Fitting a nanobody to an Aciduliprofundum exosome subunit

We begin with a nanobody of 117 residues, lying across the strands of an exosome subunit from Aciduliprofundum. Every structure and outcome here was computed, and none was measured in an assay.

The target sequence was: MIKYIYFRCFAHATEDIDKVRKAFKFITQKDNFKEREEKGYYGNKIIILETKITKKNEVVEFWRRMKDYGIVDEILPMLDEIVDEQGMLYLRFDKQQAYLEKLALTIHGDSIAMHAKLESYPMKKGKAISNFKKFVEEI

The starting nanobody, our binder, was: EVQLVESGGGLVQPGGSLRLSCAASGGTLRHFFIGWFRQAPGKEREFVAAIDPASGITAYADSVKGRFTISADNSKNTAYLQMNSLKPEDTAVYYCAKDAGEFAEDWGQGTLVTVSS

Backbone model:
Amino acid sequence: MIKYIYFRCFAHATEDIDKVRKAFKFITQKDNFKEREEKGYYGNKIIILETKITKKNEVVEFWRRMKDYGIVDEILPMLDEIVDEQGMLYLRFDKQQAYLEKLALTIHGDSIAMHAKLESYPMKKGKAISNFKKFVEEI
Amino acid sequence: EVQLVESGGGLVQPGGSLRLSCAASGGTLRHFFIGWFRQAPGKEREFVAAIDPASGITAYADSVKGRFTISADNSKNTAYLQMNSLKPEDTAVYYCAKDAGEFAEDWGQGTLVTVSS
Repeated sequence: MIKYIYFRCFAHATEDIDKVRKAFKFITQKDNFKEREEKGYYGNKIIILETKITKKNEVVEFWRRMKDYGIVDEILPMLDEIVDEQGMLYLRFDKQQAYLEKLALTIHGDSIAMHAKLESYPMKKGKAISNFKKFVEEI
Repeated sequence: EVQLVESGGGLVQPGGSLRLSCAASGGTLRHFFIGWFRQAPGKEREFVAAIDPASGITAYADSVKGRFTISADNSKNTAYLQMNSLKPEDTAVYYCAKDAGEFAEDWGQGTLVTVSS
């Protein structure tokens, strides 16, 4: 089972905030995400966007969508690299592709960062990965 | 959980500098945002600075902008907070945490910074 999914990104002063909001909504499927305004290194405006999915049906819907877009197939061979020893799975989505309504994973630069808490009993990386594989196969 | 350990706090005179460290284990720094927060006696914990170690993008509270610099060294799995031009108002216990927003978690134990004559 997946306990929750958490998403966050920065929106820079040089970006159109509405475009970043669209990208974030496209990835997360949430309308009511949180925004907090701060300052960047040069005093420029930075907005931090974040949301968390905790409801079981929304977690399932997210991963079904990832399966439909081929994201699950892309990450299955990489699980040892993207899952940590505490059962946390990490992904990053390209912001520009998300604005264009495309799901594209990235390892570089400015992205929408995600982590999902994988469960196992007892908590072990190998068991968490095995449970995740079973979960995505059955949905 | 990611284990975060803060260090580098101490007593410093107004106008002085300190560098705080946040060493991570049990997880890889570049996977998540790192936030620095602080709590003065009788006050709520407040945001100070955040970094995305994968991109190097940073954010700062207005009260510390221009005086504090957050950075990350992925090879040492450690984030840093360089604090310059310190003021008595900066006196607090400083915490690092996984992520930078209202959902920050995996808090360290804190390191005390005291700025006084």

Residues are numbered sequentially along each chain, without antibody numbering. The binder's CDR1 rested on the target's R8, F10 and Y90, and CDR2 reached F10, R92 and the loop around G109. CDR3 ran along target residues Y4, Y6, R8, K34, R36, E50 and K52, while the framework met the stretch from R36 to Y41. Each trial changed the binder and was compared with the best design so far, the parent.

The first trial combined H31N in CDR1 with A100P in CDR3. The histidine had rested on the target's Y90, and the alanine's backbone had hydrogen-bonded to the target's R36. In summary, the pair was a predicted setback. No reliable pose emerged, leaving no contacts to explain why.

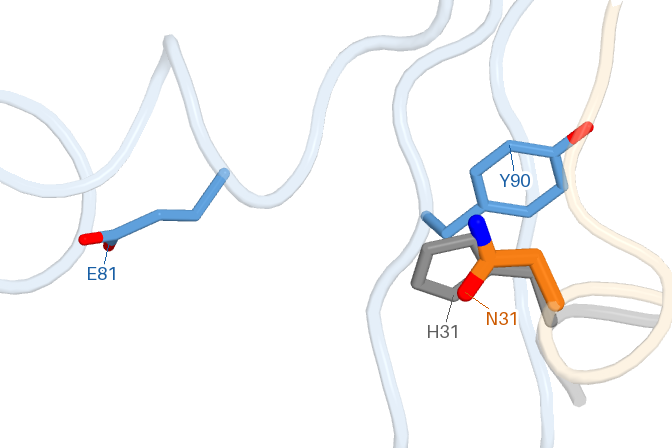
H31N near target E81 and Y90, with the old side chain gray, the new one orange and target residues blue. Only one of the repeated predictions is pictured each time, with dashes for its possible hydrogen bonds; some don't hold up in repeat predictions, and the text doesn't count them.

Next came H31W, again beside target Y90, with A59Y in CDR2, where alanine had touched target I46. Our model suggested that the pair greatly hindered recognition. It could not place the binder with confidence. Either larger ring might have crowded the interface.

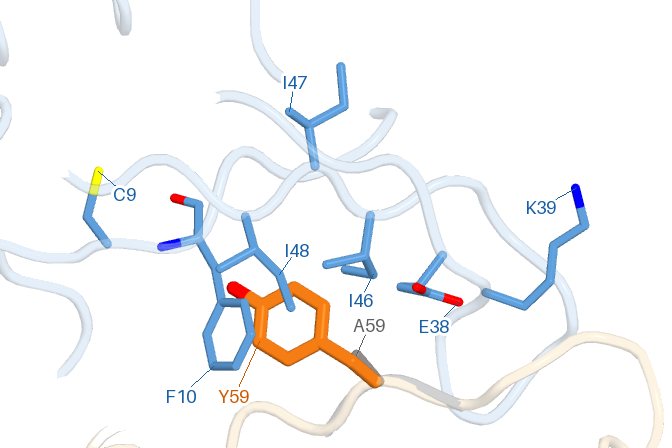
A59Y laid onto the parent's pose, near target F10, E38, K39 and I46.

E105R reversed the charge of a CDR3 residue that had hydrogen-bonded to the target's Y4. This variant was predicted to bind more weakly than the parent, and its pose was uncertain. Glutamate readily accepts a hydrogen bond from tyrosine, a role arginine probably could not fill.

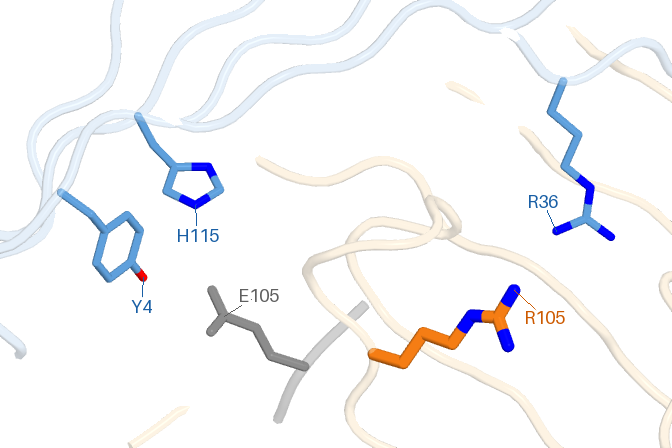
E105R near target Y4, R36 and H115.

F33A removed a CDR1 ring that had lain against target R8, C9 and F10, while A54L enlarged a CDR2 residue that only grazed target R92 and G109. The predicted result was a large improvement, and this became the parent. A33 still touched R8 and F10, L54 settled against R92, H108 and G109, and the binder's D52 gained a salt bridge to target R8. Removing the ring may have let that bridge form, and leucine may have filled empty space, but neither change was tested alone.

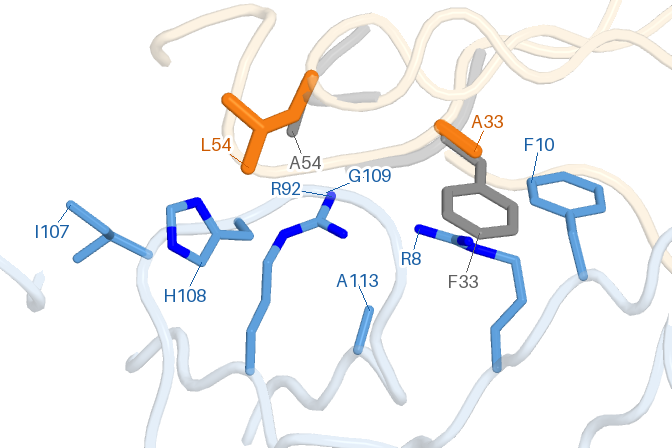
F33A and A54L near target R8, F10, R92, H108 and G109.

Staying in CDR2, D52V replaced the aspartate bridging target R8 and R92, and L54K replaced the leucine resting on R92 and its neighboring loop. Our model suggested much poorer recognition and offered no dependable pose. Losing a negative charge and adding a positive one beside two arginines was a plausible cause.

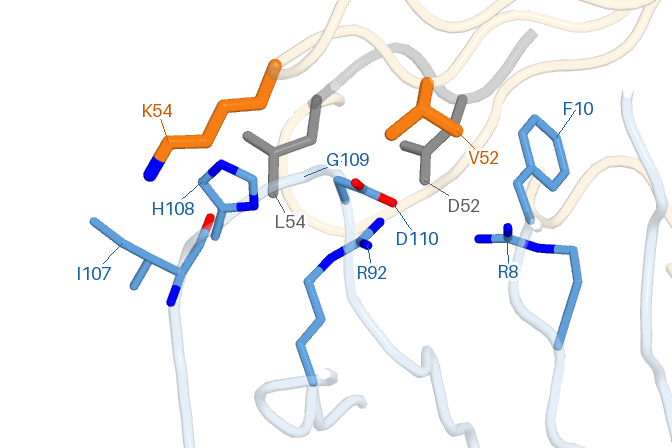
L54K and D52V near target R8, F10, R92 and G109.

S55R altered the next CDR2 residue, a serine lying against the target's G109. The variant was expected to be a far weaker binder than the parent. With no settled pose, we can only infer that arginine was too bulky for that spot, or unwelcome near target R92.

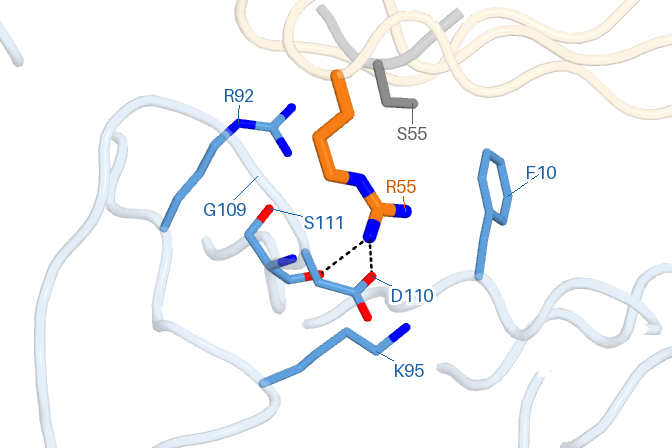
S55R near target R92, K95, G109 and D110.

G26P and G101S replaced two glycines, one in CDR1 brushing target D84 and Q86, the other in CDR3 brushing target R36 and E50. Together they were a predicted setback. S101 reached target Y6 and P26 made no lasting contact, while the binder's E1 and E105 lost hydrogen bonds to target Q86 and Y4. Either loop may have needed glycine's backbone freedom.

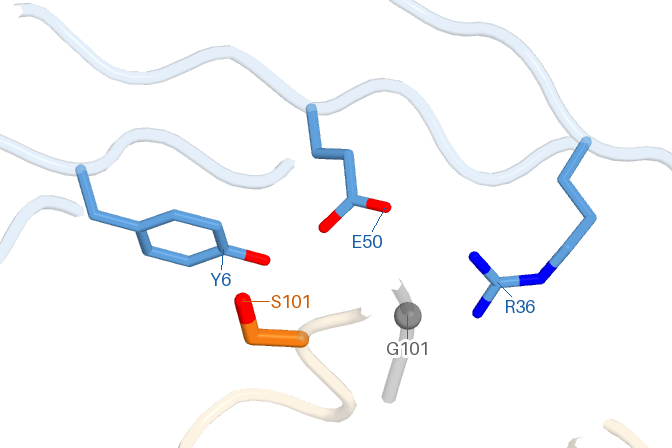
G101S near target Y6, R36 and E50.

A100G stripped the methyl group from the CDR3 residue whose backbone bonded to target R36. Our model suggested that this hindered recognition. That bond survived, but the binder's K98 no longer packed against target Y90, and its D99 lost a salt bridge to target R8. A more flexible loop may have held its neighbors less well.

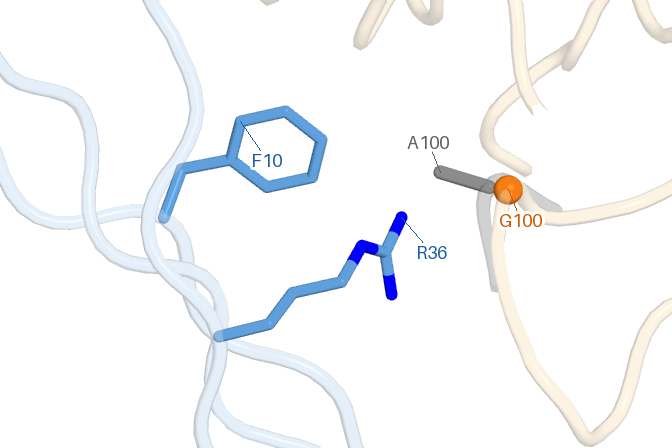
A100G near target F10 and R36.

A100Y enlarged that same alanine, alongside L54M at the leucine touching target R92, H108 and G109. The computed binding was weaker than the parent's. Y100 met target R36, E38 and I48 and hydrogen-bonded to E38, but M54 kept only R92, and the binder's K98 left target Y90. The tyrosine's new contacts apparently did not repay the losses elsewhere.

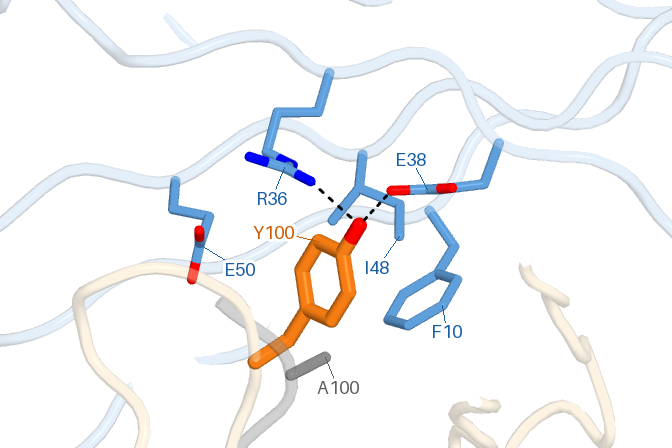
A100Y near target R36, E38 and I48.

H31N and A100P then returned, on a parent now carrying F33A and A54L. As before, the histidine had touched target Y90 and the alanine's backbone had bonded to target R36. This time the prediction was an improvement, and both changes were kept. N31 stayed on Y90, while P100 preserved the bond and nestled against target F10, I48 and E50. Proline may have stiffened the loop while covering nonpolar surface, perhaps using room vacated by the binder's F33. Notice that the same pair had opposite effects on different parents.

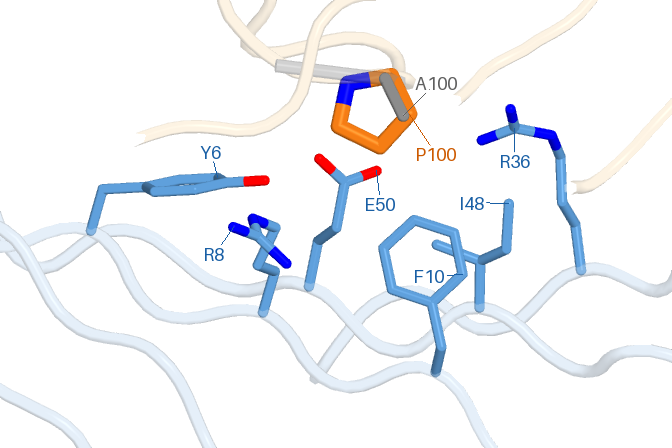
A100P near target F10, R36, I48 and E50.

G27K changed a CDR1 glycine with no lasting target contact, and S55D changed the serine on target G109. Our model suggested that recognition suffered greatly. K27 found no partner, and although D55 hydrogen-bonded to the backbone of target D110, the binder's E1 and D99 lost their links to target Q86 and R8. An aspartate beside D110 may have been costly, as may the loss of glycine.

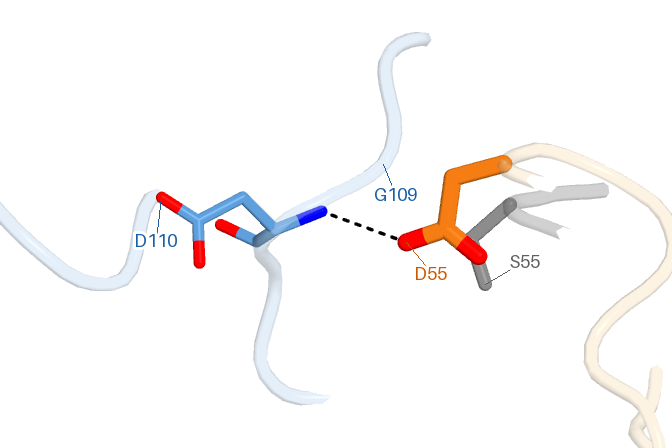
S55D near target G109 and D110.

L54I reshaped the side chain on target R92 and G109, and G101L enlarged the glycine skimming target R36 and E50. The variant was predicted to bind far more weakly than the parent. I54 kept the same partners, and L101 packed against R36 and E50, bonding to E50 through its backbone. However, the binder's P100 lost target F10 and its bond to R36, and K98 lost its bond to target Y90. The new leucine probably displaced CDR3.

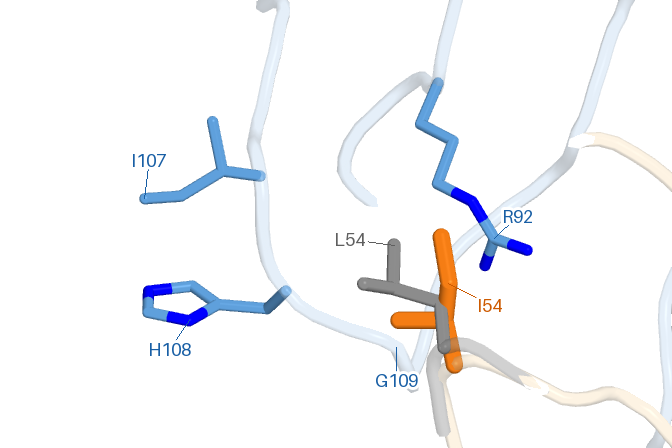
L54I near target R92, H108 and G109.

In CDR3, E102D shortened the glutamate paired with target K34, and F103R replaced a ring lying on target Y6, K34, E50, T51 and K52. The prediction amounted to a large setback. D102 switched its salt bridge to K52, R103 merely brushed target Y4, and the binder's P100 and K98 again lost their hydrogen bonds. Arginine likely suited a site flanked by lysines poorly, though the shorter acid may also have mattered.

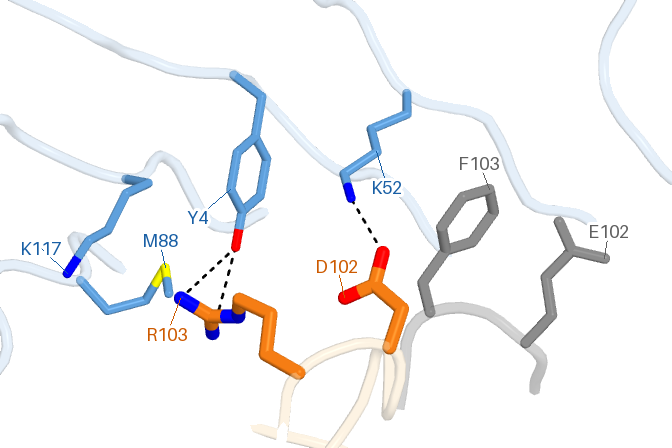
F103R and E102D, with the parent laid onto the variant's pose, near target Y4, K52, M88 and K117.

D99G removed a CDR3 aspartate that touched target Y6 and formed a salt bridge with target R8. Our model suggested that this enhanced recognition, and the variant became the parent. G99 made no lasting contact, and the only gain was a hydrogen bond from the binder's E105 to target H115. The contacts hardly explain this. Perhaps glycine relaxed the loop, and with the binder's D52 already paired to R8, a second acid was dispensable.

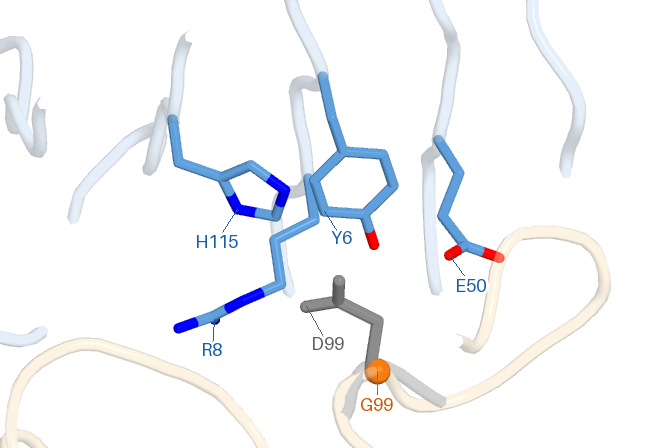
D99G near target Y6, R8, E50 and H115.

G101N put a polar side chain on the glycine that lightly touched target R36 and E50. The expected binding fell below the parent's. N101 packed against R36, but the binder's P100 lost its bond there, and F32 and K98 stopped packing on target Y90. This single change supported the inference, consistent with the serine and leucine variants, that a side chain here disturbed the loop.

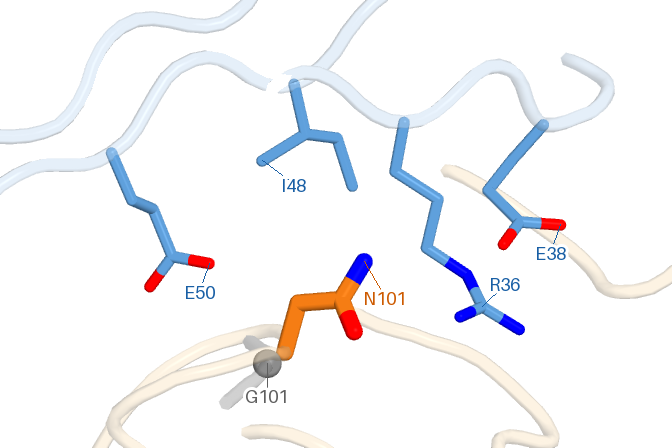
G101N near target R36, E38, I48 and E50.

S55K lengthened the serine against target G109, while F103G deleted the ring spread over target Y6, K34 and E50 through K52. Overall, this was a large predicted setback, with no trustworthy pose. Lysine may have fitted as poorly as arginine at position 55, and glycine could not have replaced the ring's broad contact.

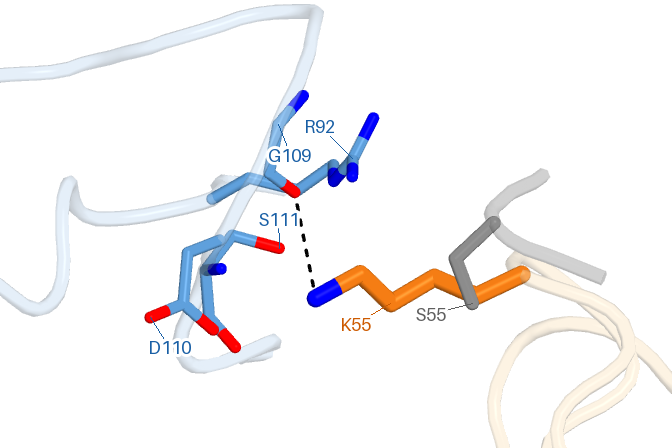
S55K near target R92, G109 and D110.

S55N revisited the serine on target G109, and P100D replaced the proline touching target R8, F10, I48 and E50. Our model suggested sharply reduced recognition. N55 hydrogen-bonded to G109's backbone, but the binder's L54 lost contact with that glycine. D100 formed a salt bridge with R8 while the binder's D52 lost its own, and it gave up F10 and sat near the like charge of E50. The new polar bonds seemingly could not offset repulsion and lost packing.

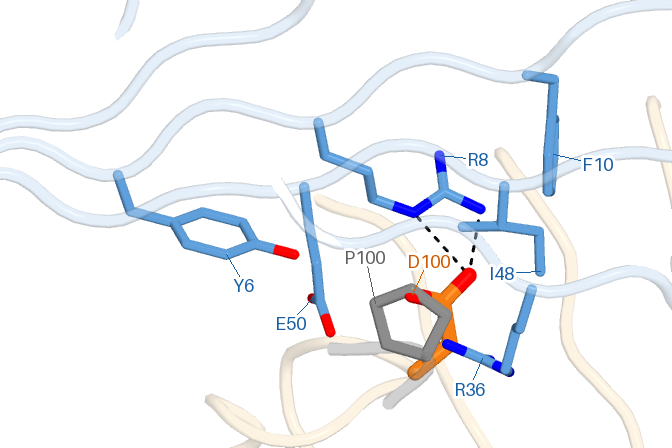
P100D near target R8, F10, I48 and E50.

In CDR2, L54F replaced the leucine on target R92 and G109, and I57Q replaced an isoleucine on target F10 and H12. The variant was predicted to bind about as well as the parent, which was retained. F54 additionally reached target I107 and H108, while Q57 kept F10, lost H12 and hydrogen-bonded to target D110. Both changes may have been neutral, or their effects may have cancelled.

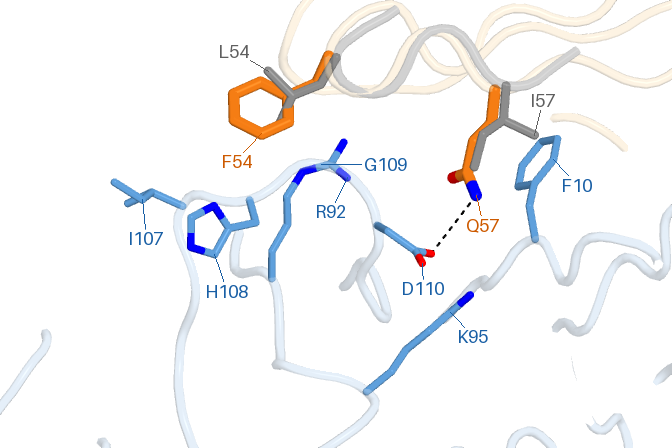
L54F and I57Q near target F10, R92, I107, H108, G109 and D110.

The best design overall carried H31N, F33A, A54L, D99G and A100P. Its predicted binding was far better than the starting design's, and its interface was modelled with confidence.

Its sequence was: EVQLVESGGGLVQPGGSLRLSCAASGGTLRNFAIGWFRQAPGKEREFVAAIDPLSGITAYADSVKGRFTISADNSKNTAYLQMNSLKPEDTAVYYCAKGPGEFAEDWGQGTLVTVSS

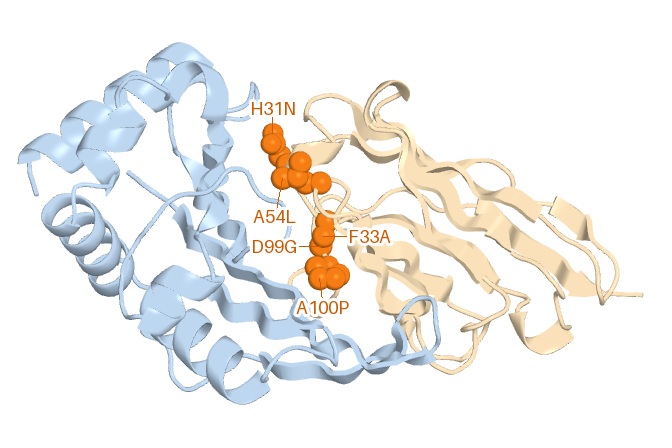
The final complex, with the target pale blue, the binder pale orange and side chains that differ from the start as orange spheres.

So what does this target want? Around its R8, F10 and R92, the predictions favor a small binder residue at 33, an aspartate at 52 pairing with both arginines, and a sizeable nonpolar residue such as leucine at 54, although these were changed only in pairs. They favor keeping serine at 55, since every variant with a larger residue there fared much worse.

In the binder's CDR3, they favor glycine at 99 and 101 around a compact proline at 100, once 33 and 54 have changed. They also favor K98 bonding to target Y90, E102 pairing with target K34, a ring at 103 across target Y6 and K52, and E105 bonding to target Y4 and H115. They disfavor added positive charge in CDR2 or at 103 and 105, an acid at 100 beside target E50, and new contacts bought by dislodging CDR3 from target R36 and Y90.